User: The target is a bacterial acyl-CoA thioesterase, with this sequence: MAVSEYRLRRRVQFYETDAAGIVHFSWFFRYMEEAEHALWREAGLSIHPPGAVIGWPRVAASFDFNRALRFEDEFEVRLRIADMTRRIIRYSCLLTKDEEQIATGTMTIACVRKGPTMRAIDIPDEIAKRLRADD

The starting nanobody, numbered sequentially along its chain, is: EVQLQASGGGLVQPGGSLRLSCAASGIIVSRYATSWYRQAPGKQREVVATILRDGFTFYQDSVEGRFTISRDMAKNTVYLQMNSLKPEDTAVYFCNAYTNRRGKLDYWGQGTQVTVSS

In silico complex, binder last:
Amino acid sequence: MAVSEYRLRRRVQFYETDAAGIVHFSWFFRYMEEAEHALWREAGLSIHPPGAVIGWPRVAASFDFNRALRFEDEFEVRLRIADMTRRIIRYSCLLTKDEEQIATGTMTIACVRKGPTMRAIDIPDEIAKRLRADD
Amino acid sequence: EVQLQASGGGLVQPGGSLRLSCAASGIIVSRYATSWYRQAPGKQREVVATILRDGFTFYQDSVEGRFTISRDMAKNTVYLQMNSLKPEDTAVYFCNAYTNRRGKLDYWGQGTQVTVSS
Repeated sequence: MAVSEYRLRRRVQFYETDAAGIVHFSWFFRYMEEAEHALWREAGLSIHPPGAVIGWPRVAASFDFNRALRFEDEFEVRLRIADMTRRIIRYSCLLTKDEEQIATGTMTIACVRKGPTMRAIDIPDEIAKRLRADD
Repeated sequence: EVQLQASGGGLVQPGGSLRLSCAASGIIVSRYATSWYRQAPGKQREVVATILRDGFTFYQDSVEGRFTISRDMAKNTVYLQMNSLKPEDTAVYFCNAYTNRRGKLDYWGQGTQVTVSS
């Protein structure tokens, strides 16, 4: 069955917090990527298998931050495939704690053939059939 | 029945502009990732511009800064504004609507010829 979303449950570690006692903004992008890799694993895929000739550069990423996360907070990262083309996957990401919205994000990746000049290519059917944009 | 009807091609001098239109019926274009492709004689079809359902756009490197994809929800139409045209932009241009929400599904329009020459 094609996979369209993944819910990653996390607890904030002290290493993730900054001098203000809240999660440094850069960790939100890492949480999103952790959820992406888990989504690919759920689909029976690896985004970077050994010897891969296909790459997935990030071509855009953003977050809007609404509330802080602090050490020991338990939160959920909901990652969804919001849209796909033959060559592009775009994710939406929602972080919640206790049903309250913490942050919303997006990330867009492109399918390329690896090399000195990364050329955009169609997503292989073996990958495309295992992933599905959600409604 | 889904139809995508591309128009607006023609002959133009280098440095000129054209606006291509892709009028859709049978689907609502904003519910699909929509793209413009082009195919020059003897070459493979290539994507030049895409607009996603949420409005995010991206372009082939060779056209970025010169071409703009947009859409008009009221007219159910996708546009490609092509400025600073070059002879290498000469091709048949096709519009495409794609979704994989119900499996892999494409709709293609008929092509419209763009020719850039003096």

Model: All structures and binding changes discussed here are computed predictions, not laboratory measurements.

User: What do N100S, G103N, K104R and D106S do together in the binder's CDR3?

Model: The variant underperforms in silico. Asn100 originally rests against the target's Met84 and hydrogen-bonds to the backbone of Leu131 and Ala133, while Lys104 and Asp106 form salt bridges with the target's Asp125 and Arg86. These contacts vanish as the nanobody docks differently, with Ser100 grazing the target's Asp64 and Phe65. No single mutation can be blamed.

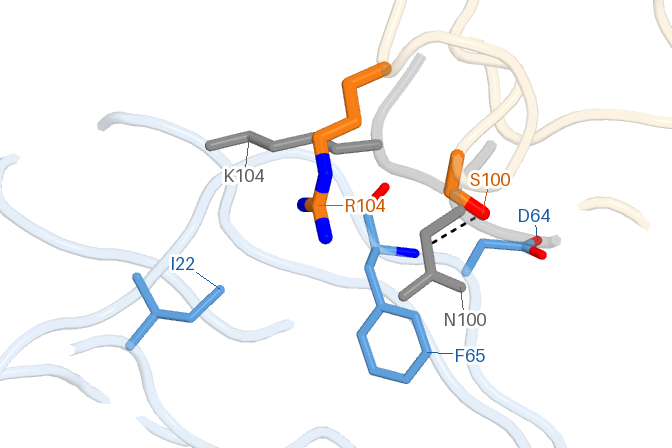
N100S and K104R near target Ile22, Asp64 and Phe65, with the old binder laid onto the new pose (old side chains gray, new ones orange, target residues blue). The close-ups each come from a single predicted structure, whose polar contacts are dashed; the text counts only contacts that most of the models share.

User: What about R101N alone?

Model: The predicted effect is negative. The binder's Arg101 lies along the target's tail, Ala133 to Asp135, and pairs with Asp135. Shorter, neutral Asn101 only brushes the target's Phe65 and Asn66 in a different pose, suggesting that arginine helps position this version of the loop.

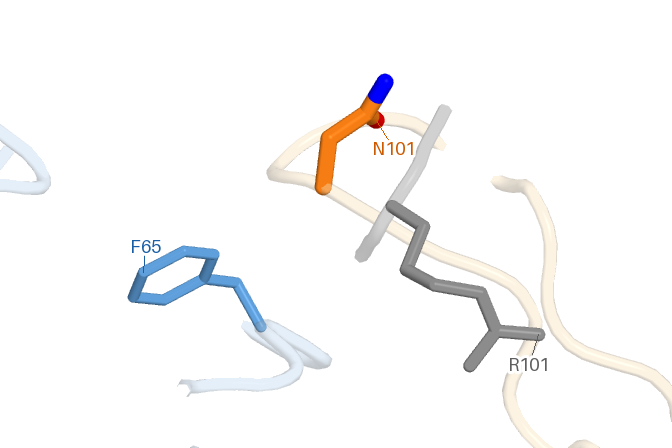
R101N near target Phe65, with the old binder laid onto the new pose.

User: And K104Q, in the same loop?

Model: This mutation is expected to enhance affinity. Lys104 pairs with the target's Asp125 but sits close to the like-charged Arg86. Neutral Gln104 hydrogen-bonds to both, probably relieving that repulsion. The binder's Phe58 also gains contact with the target's Val59, although Arg101 lets go of Asp135. K104Q enters the parent sequence, on which the next step builds.

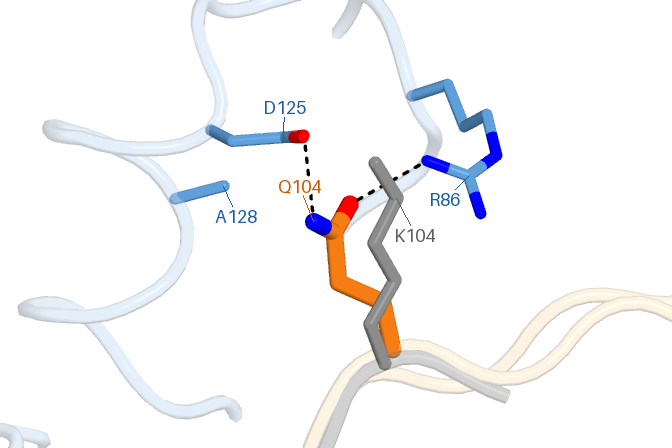
K104Q with target Arg86, Asp125 and Ala128.

User: How does F58V in CDR2 fare with Y98V, N100Y and R101G in CDR3?

Model: It underperforms the parent sequence in silico. Val58 preserves contact with the target's Val59 and Ile88, and Tyr100 meets Met84, Thr85 and the Ala133 backbone. However, Tyr98 spans the target's Met84 to Arg86, whereas Val98 reaches only Thr85. Gly101 hardly engages the tail, and the binder's Gln104 loses its hydrogen bonds. Together, these losses may outweigh the gains.

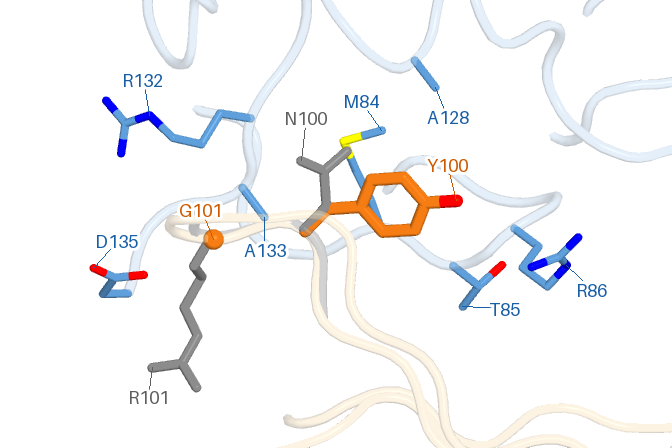
N100Y and R101G with target Met84 to Arg86, Ala133 and Asp135.

User: What if N100Y comes with T99S, G103K and Q104R?

Model: That is expected to reduce affinity sharply. Tyr100 lies against the target's Met84, Ala128 and Leu131, while Ser99 and Lys103 find no lasting partner. Arg104 gives up glutamine's hydrogen bonds and restores a positive charge, which may suit the area around the target's Arg86 poorly. The binder's Arg53 also loses its salt bridge to the target's Asp83.

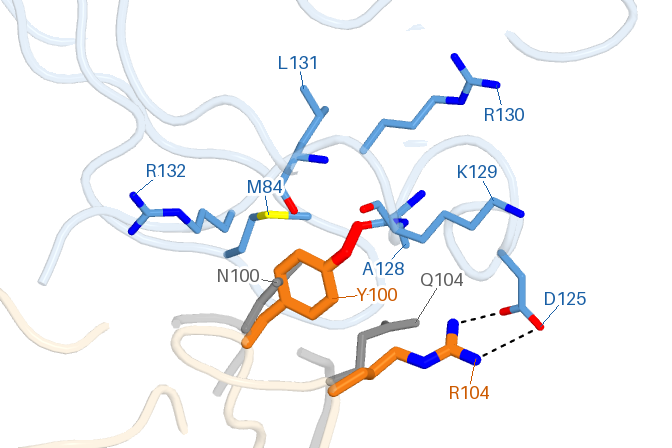
N100Y and Q104R with target Met84, Asp125, Ala128 and Leu131.

User: What does Y98E do by itself?

Model: Its predicted effect is strongly negative. The binder's Tyr98 covers the target's Met84, Thr85 and Arg86, and with glutamate there the complex cannot be placed reliably. In this loop, the ring's broad surface may be hard to spare.

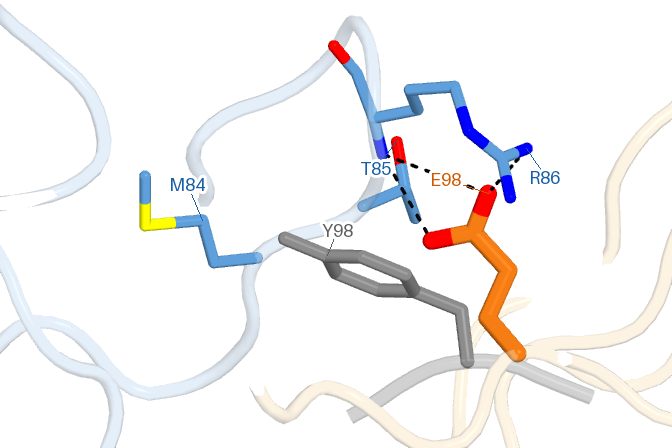
Y98E with target Met84, Thr85 and Arg86.

User: Next, A33R in CDR1 with Y98H, N100R and R102Y?

Model: The combination underperforms badly in silico, yielding no dependable binding arrangement. Ala33, Tyr98 and Asn100 all sit near the target's Met84, while Arg102 skims the tail. Long, charged arginines might crowd the Met84 region, but the mutations are not separated.

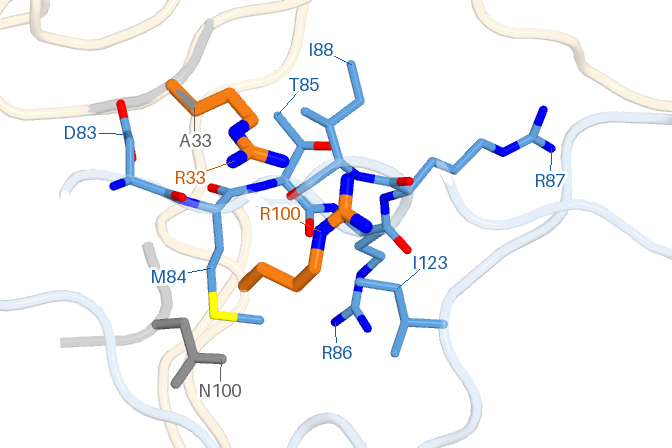
N100R and A33R near target Asp83 to Ile88, with the variant laid onto the earlier pose.

User: How about Y98E, N100Y, R101S and Q104Y together?

Model: This variant outperforms the parent sequence in silico. Glu98 touches the target's Thr85 and engages Arg86 through a salt bridge and a hydrogen bond to its backbone. Tyr100 now covers Met84 to Arg86, and its backbone bonds to that of the target's Ala133. Ser101 hydrogen-bonds to the Asp134 backbone, and Tyr104 bonds to Arg86, though the link to Asp125 goes.

Since Y98E alone is unfavorable, context matters: Tyr100 plausibly takes over the old ring's job, freeing position 98 to supply a negative charge. All four mutations carry forward.

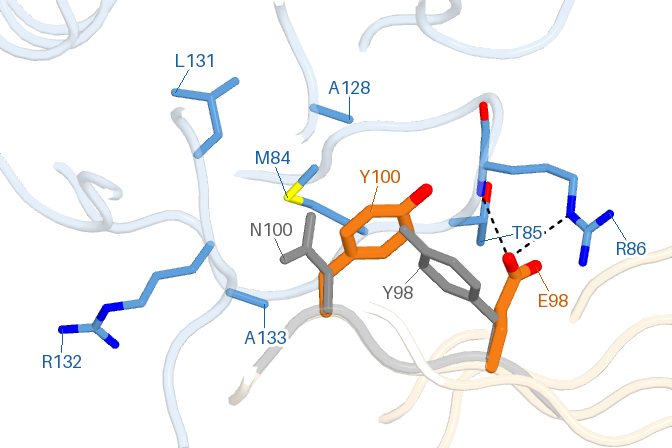
N100Y and Y98E with target Met84, Thr85, Arg86 and Ala133.

User: What happens with A33R and F58L?

Model: Predicted affinity falls steeply, and the docking becomes uncertain. The binder's Ala33 sits just off the target's Asp83 to Thr85, perhaps leaving no room for arginine, while Phe58 rests on the target's Ile88. Either mutation could be responsible.

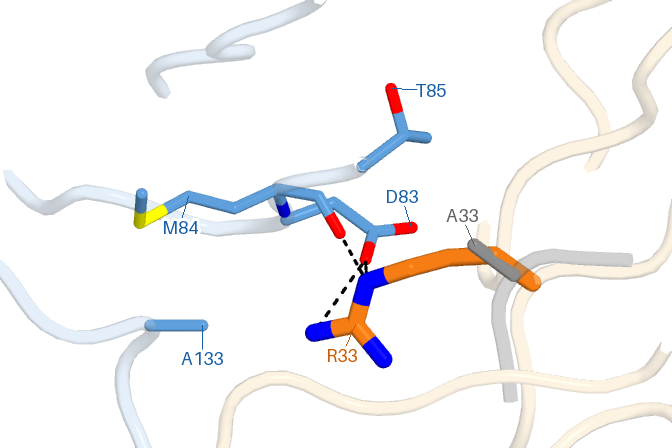
A33R with target Asp83, Met84, Thr85 and Ala133.

User: And R102G on its own?

Model: It is expected to reduce affinity greatly. In the current parent sequence, Arg102 forms a salt bridge with the target's Asp135, whereas Gly102 makes no stable contact. The lost charge pair is a likely cause, and glycine may also loosen the loop.

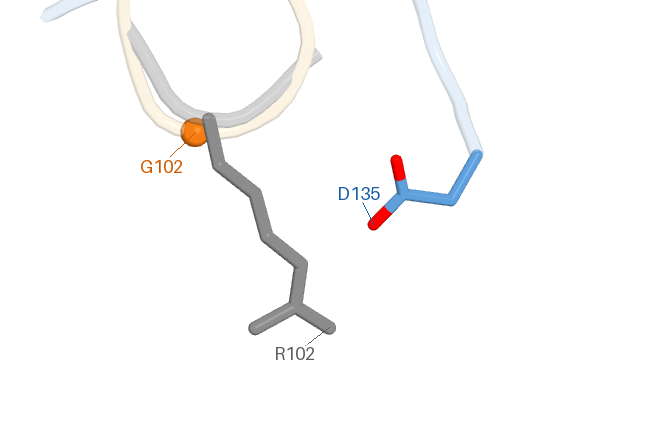
R102G with target Asp135.

User: What about D54Q in CDR2 with S101H?

Model: The predicted effect is strongly negative, with no trustworthy pose. The binder's Asp54 pairs with the target's Arg90, and glutamine lacks the charge for that. Histidine may also be too bulky where Ser101 bonds to the target's Asp134 backbone.

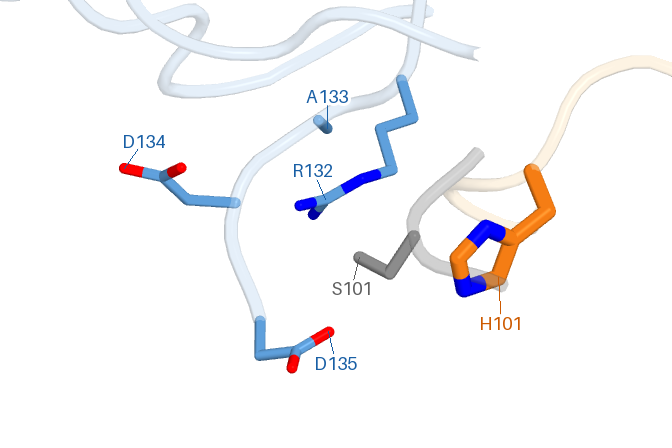
S101H near target Arg132 to Asp135, with the variant laid onto the earlier pose.

User: What if position 54 alone changes, as D54W?

Model: It underperforms by a wide margin in silico, and the binder's placement is unresolved. Tryptophan replaces a compact acid beside the target's Arg90 with a large neutral ring. This suggests that the site needs the salt bridge, the small size, or both.

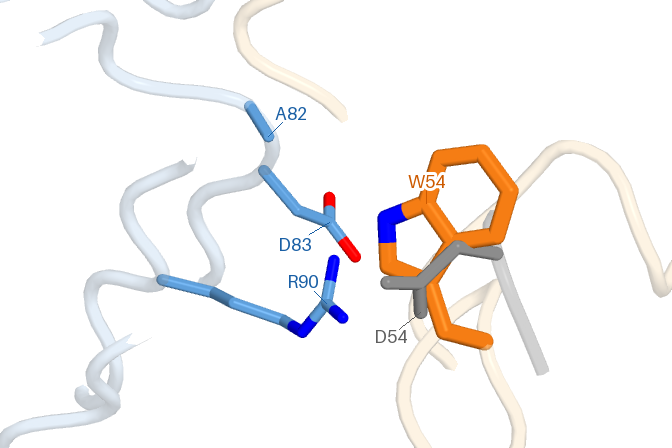
D54W with target Ala82, Asp83 and Arg90.

User: Does G103E in CDR3 matter?

Model: The predicted effect is essentially neutral. Neither Gly103 nor Glu103 keeps contact with the target, so the added charge apparently has little to act on. The parent sequence retains glycine.

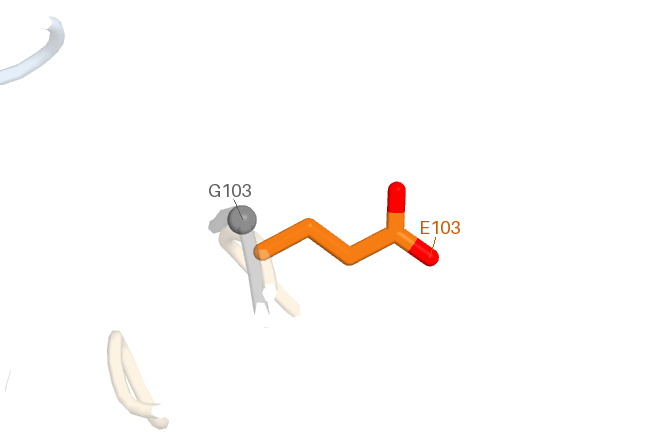
G103E, with no target residue close enough to be drawn.

User: How do L52T in CDR2 and S101R fare?

Model: The pair is expected to reduce affinity substantially, and no convincing complex emerges. The binder's Leu52 nestles against the target's Asp83 and Arg90, where threonine would offer less nonpolar surface. Arginine suits position 101 in the starting design, but may not fit the remodelled loop in place of serine.

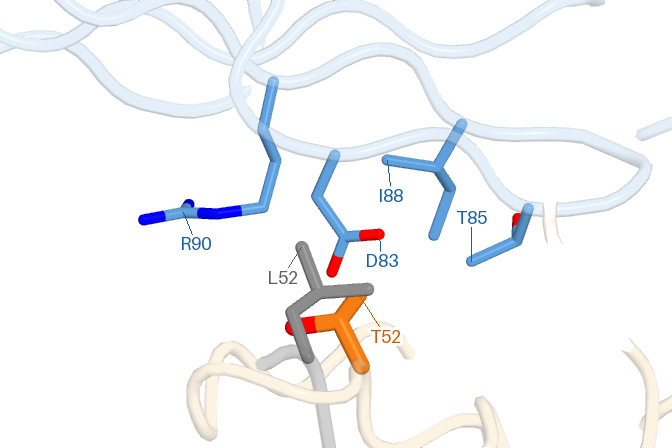
L52T with target Asp83, Thr85, Ile88 and Arg90.

User: What about T50G in CDR2 with T99S?

Model: These mutations outperform the parent sequence in silico. Thr50 only grazes the target's Thr85, and Gly50 has no steady contact, nor does either residue at 99. The binder's Phe58 newly reaches Thr85, so trimming position 50 may make room for its ring, though the contacts explain the gain only partly. Both mutations join the parent sequence.

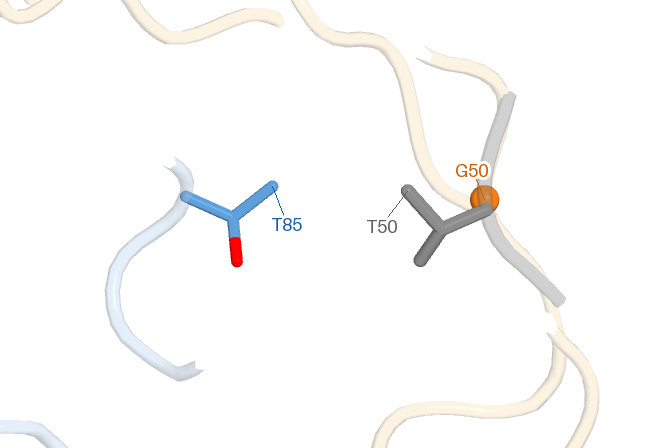
T50G with target Thr85.

User: What is the effect of L52K, R53F, D54V and S101Y?

Model: It is predicted to be severely negative, leaving the pose undetermined. The binder's Arg53 normally pairs with the target's Asp83 and bonds to the backbone of Ala82 and Asp134, which a phenylalanine side chain cannot do. Lysine at 52 and valine at 54 would put a positive charge near the target's Arg90 while removing its acidic partner. Tyrosine also replaces the small Ser101, so the cause remains shared or unknown.

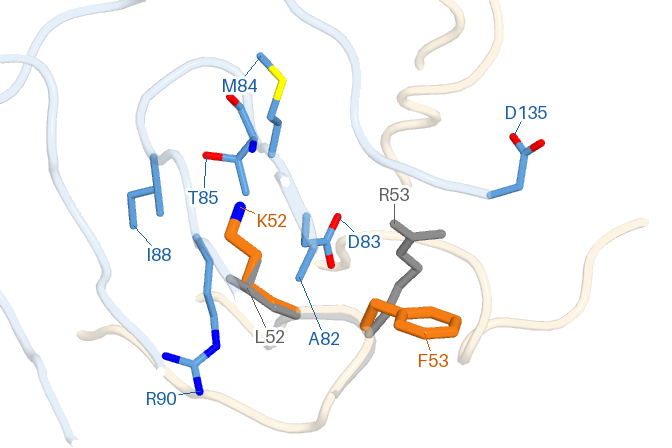
R53F and L52K near target Ala82, Asp83 and Arg90, with the variant laid onto the earlier pose.

User: And D106T, at the end of CDR3?

Model: It performs about the same in silico. Thr106 loses aspartate's salt bridge with the target's Arg86, and the binder's Glu98 salt bridge and Tyr104 hydrogen bond to that arginine disappear too. The contacts do not explain why this costs so little. Asp106 stays.

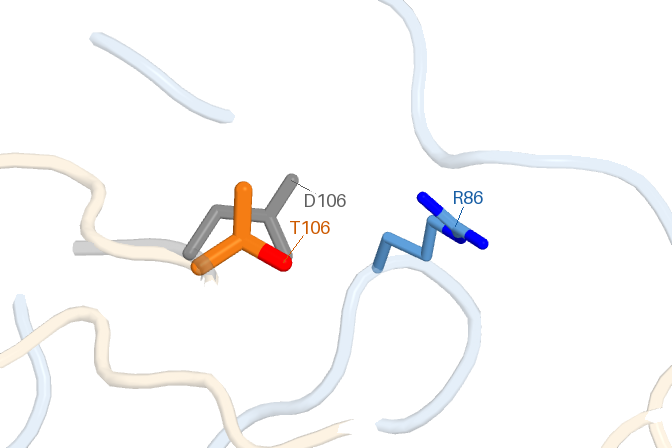
D106T with target Arg86.

User: How about A33S, E98V, Y100F and S101G?

Model: Expected affinity drops markedly, and the binding mode cannot be settled. Valine removes the charge that Glu98 offers the target's Arg86, phenylalanine lacks Tyr100's hydroxyl, and glycine may weaken the hold on the target's Asp134. Ser33 adds a polar group near Asp83 to Thr85. Their individual effects are unknown.

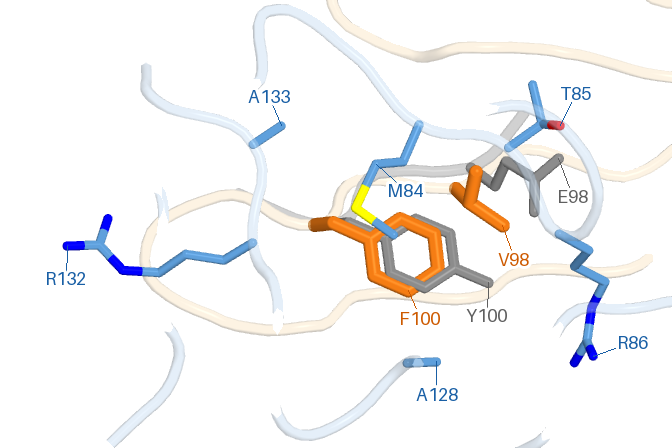
Y100F and E98V with target Met84, Thr85, Arg86 and Ala133.

User: Which design is best overall, and what does this target want?

Model: The best carries T50G, Y98E, T99S, N100Y, R101S and K104Y. It far outperforms the start in silico, with a confidently predicted interface.

Its sequence is: EVQLQASGGGLVQPGGSLRLSCAASGIIVSRYATSWYRQAPGKQREVVAGILRDGFTFYQDSVEGRFTISRDMAKNTVYLQMNSLKPEDTAVYFCNAESYSRGYLDYWGQGTQVTVSS

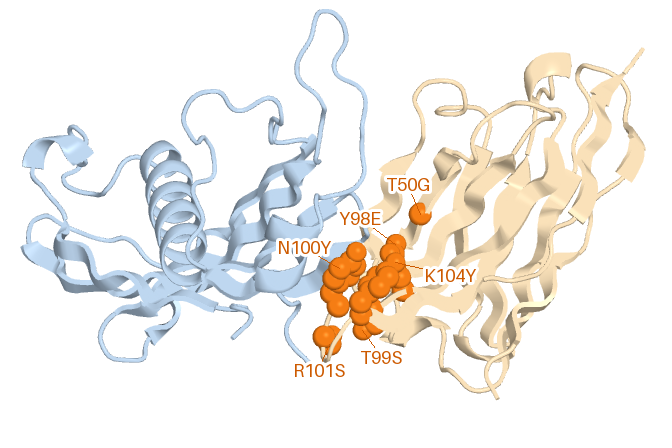
The final complex, with the target pale blue, the binder pale orange and side chains that differ from the start as orange spheres.

The predictions favor a binder that grips the target's strand and loop from Ala82 to Arg90, along with its acidic tail. In CDR2, that means nonpolar Leu52 against Asp83 and Arg90, positive Arg53 facing Asp83, and a compact acid at 54 facing Arg90. The binder's Phe56 covers the target's Ala60, Arg90 and Thr108, and Phe58 covers Thr85 and Ile88, possibly helped by a small residue at 50.

In CDR3, they favor an aromatic ring over Met84 to Arg86, best supplied by Tyr100 in combination with Glu98, Ser101 and Tyr104. Arg102 provides the positive partner for the target's Asp135. The target's Arg86 is met by acids and hydrogen-bonding groups, including framework Tyr37, although the binder's Asp106 appears replaceable and position 103 tolerates glutamate.

The predictions argue against positive charge at 104, losing Asp54 or Arg102, and removing the ring at 98 without reworking the loop. Arginine at 33 and bulky replacements for Ser101 also look risky, though they appear only alongside other mutations.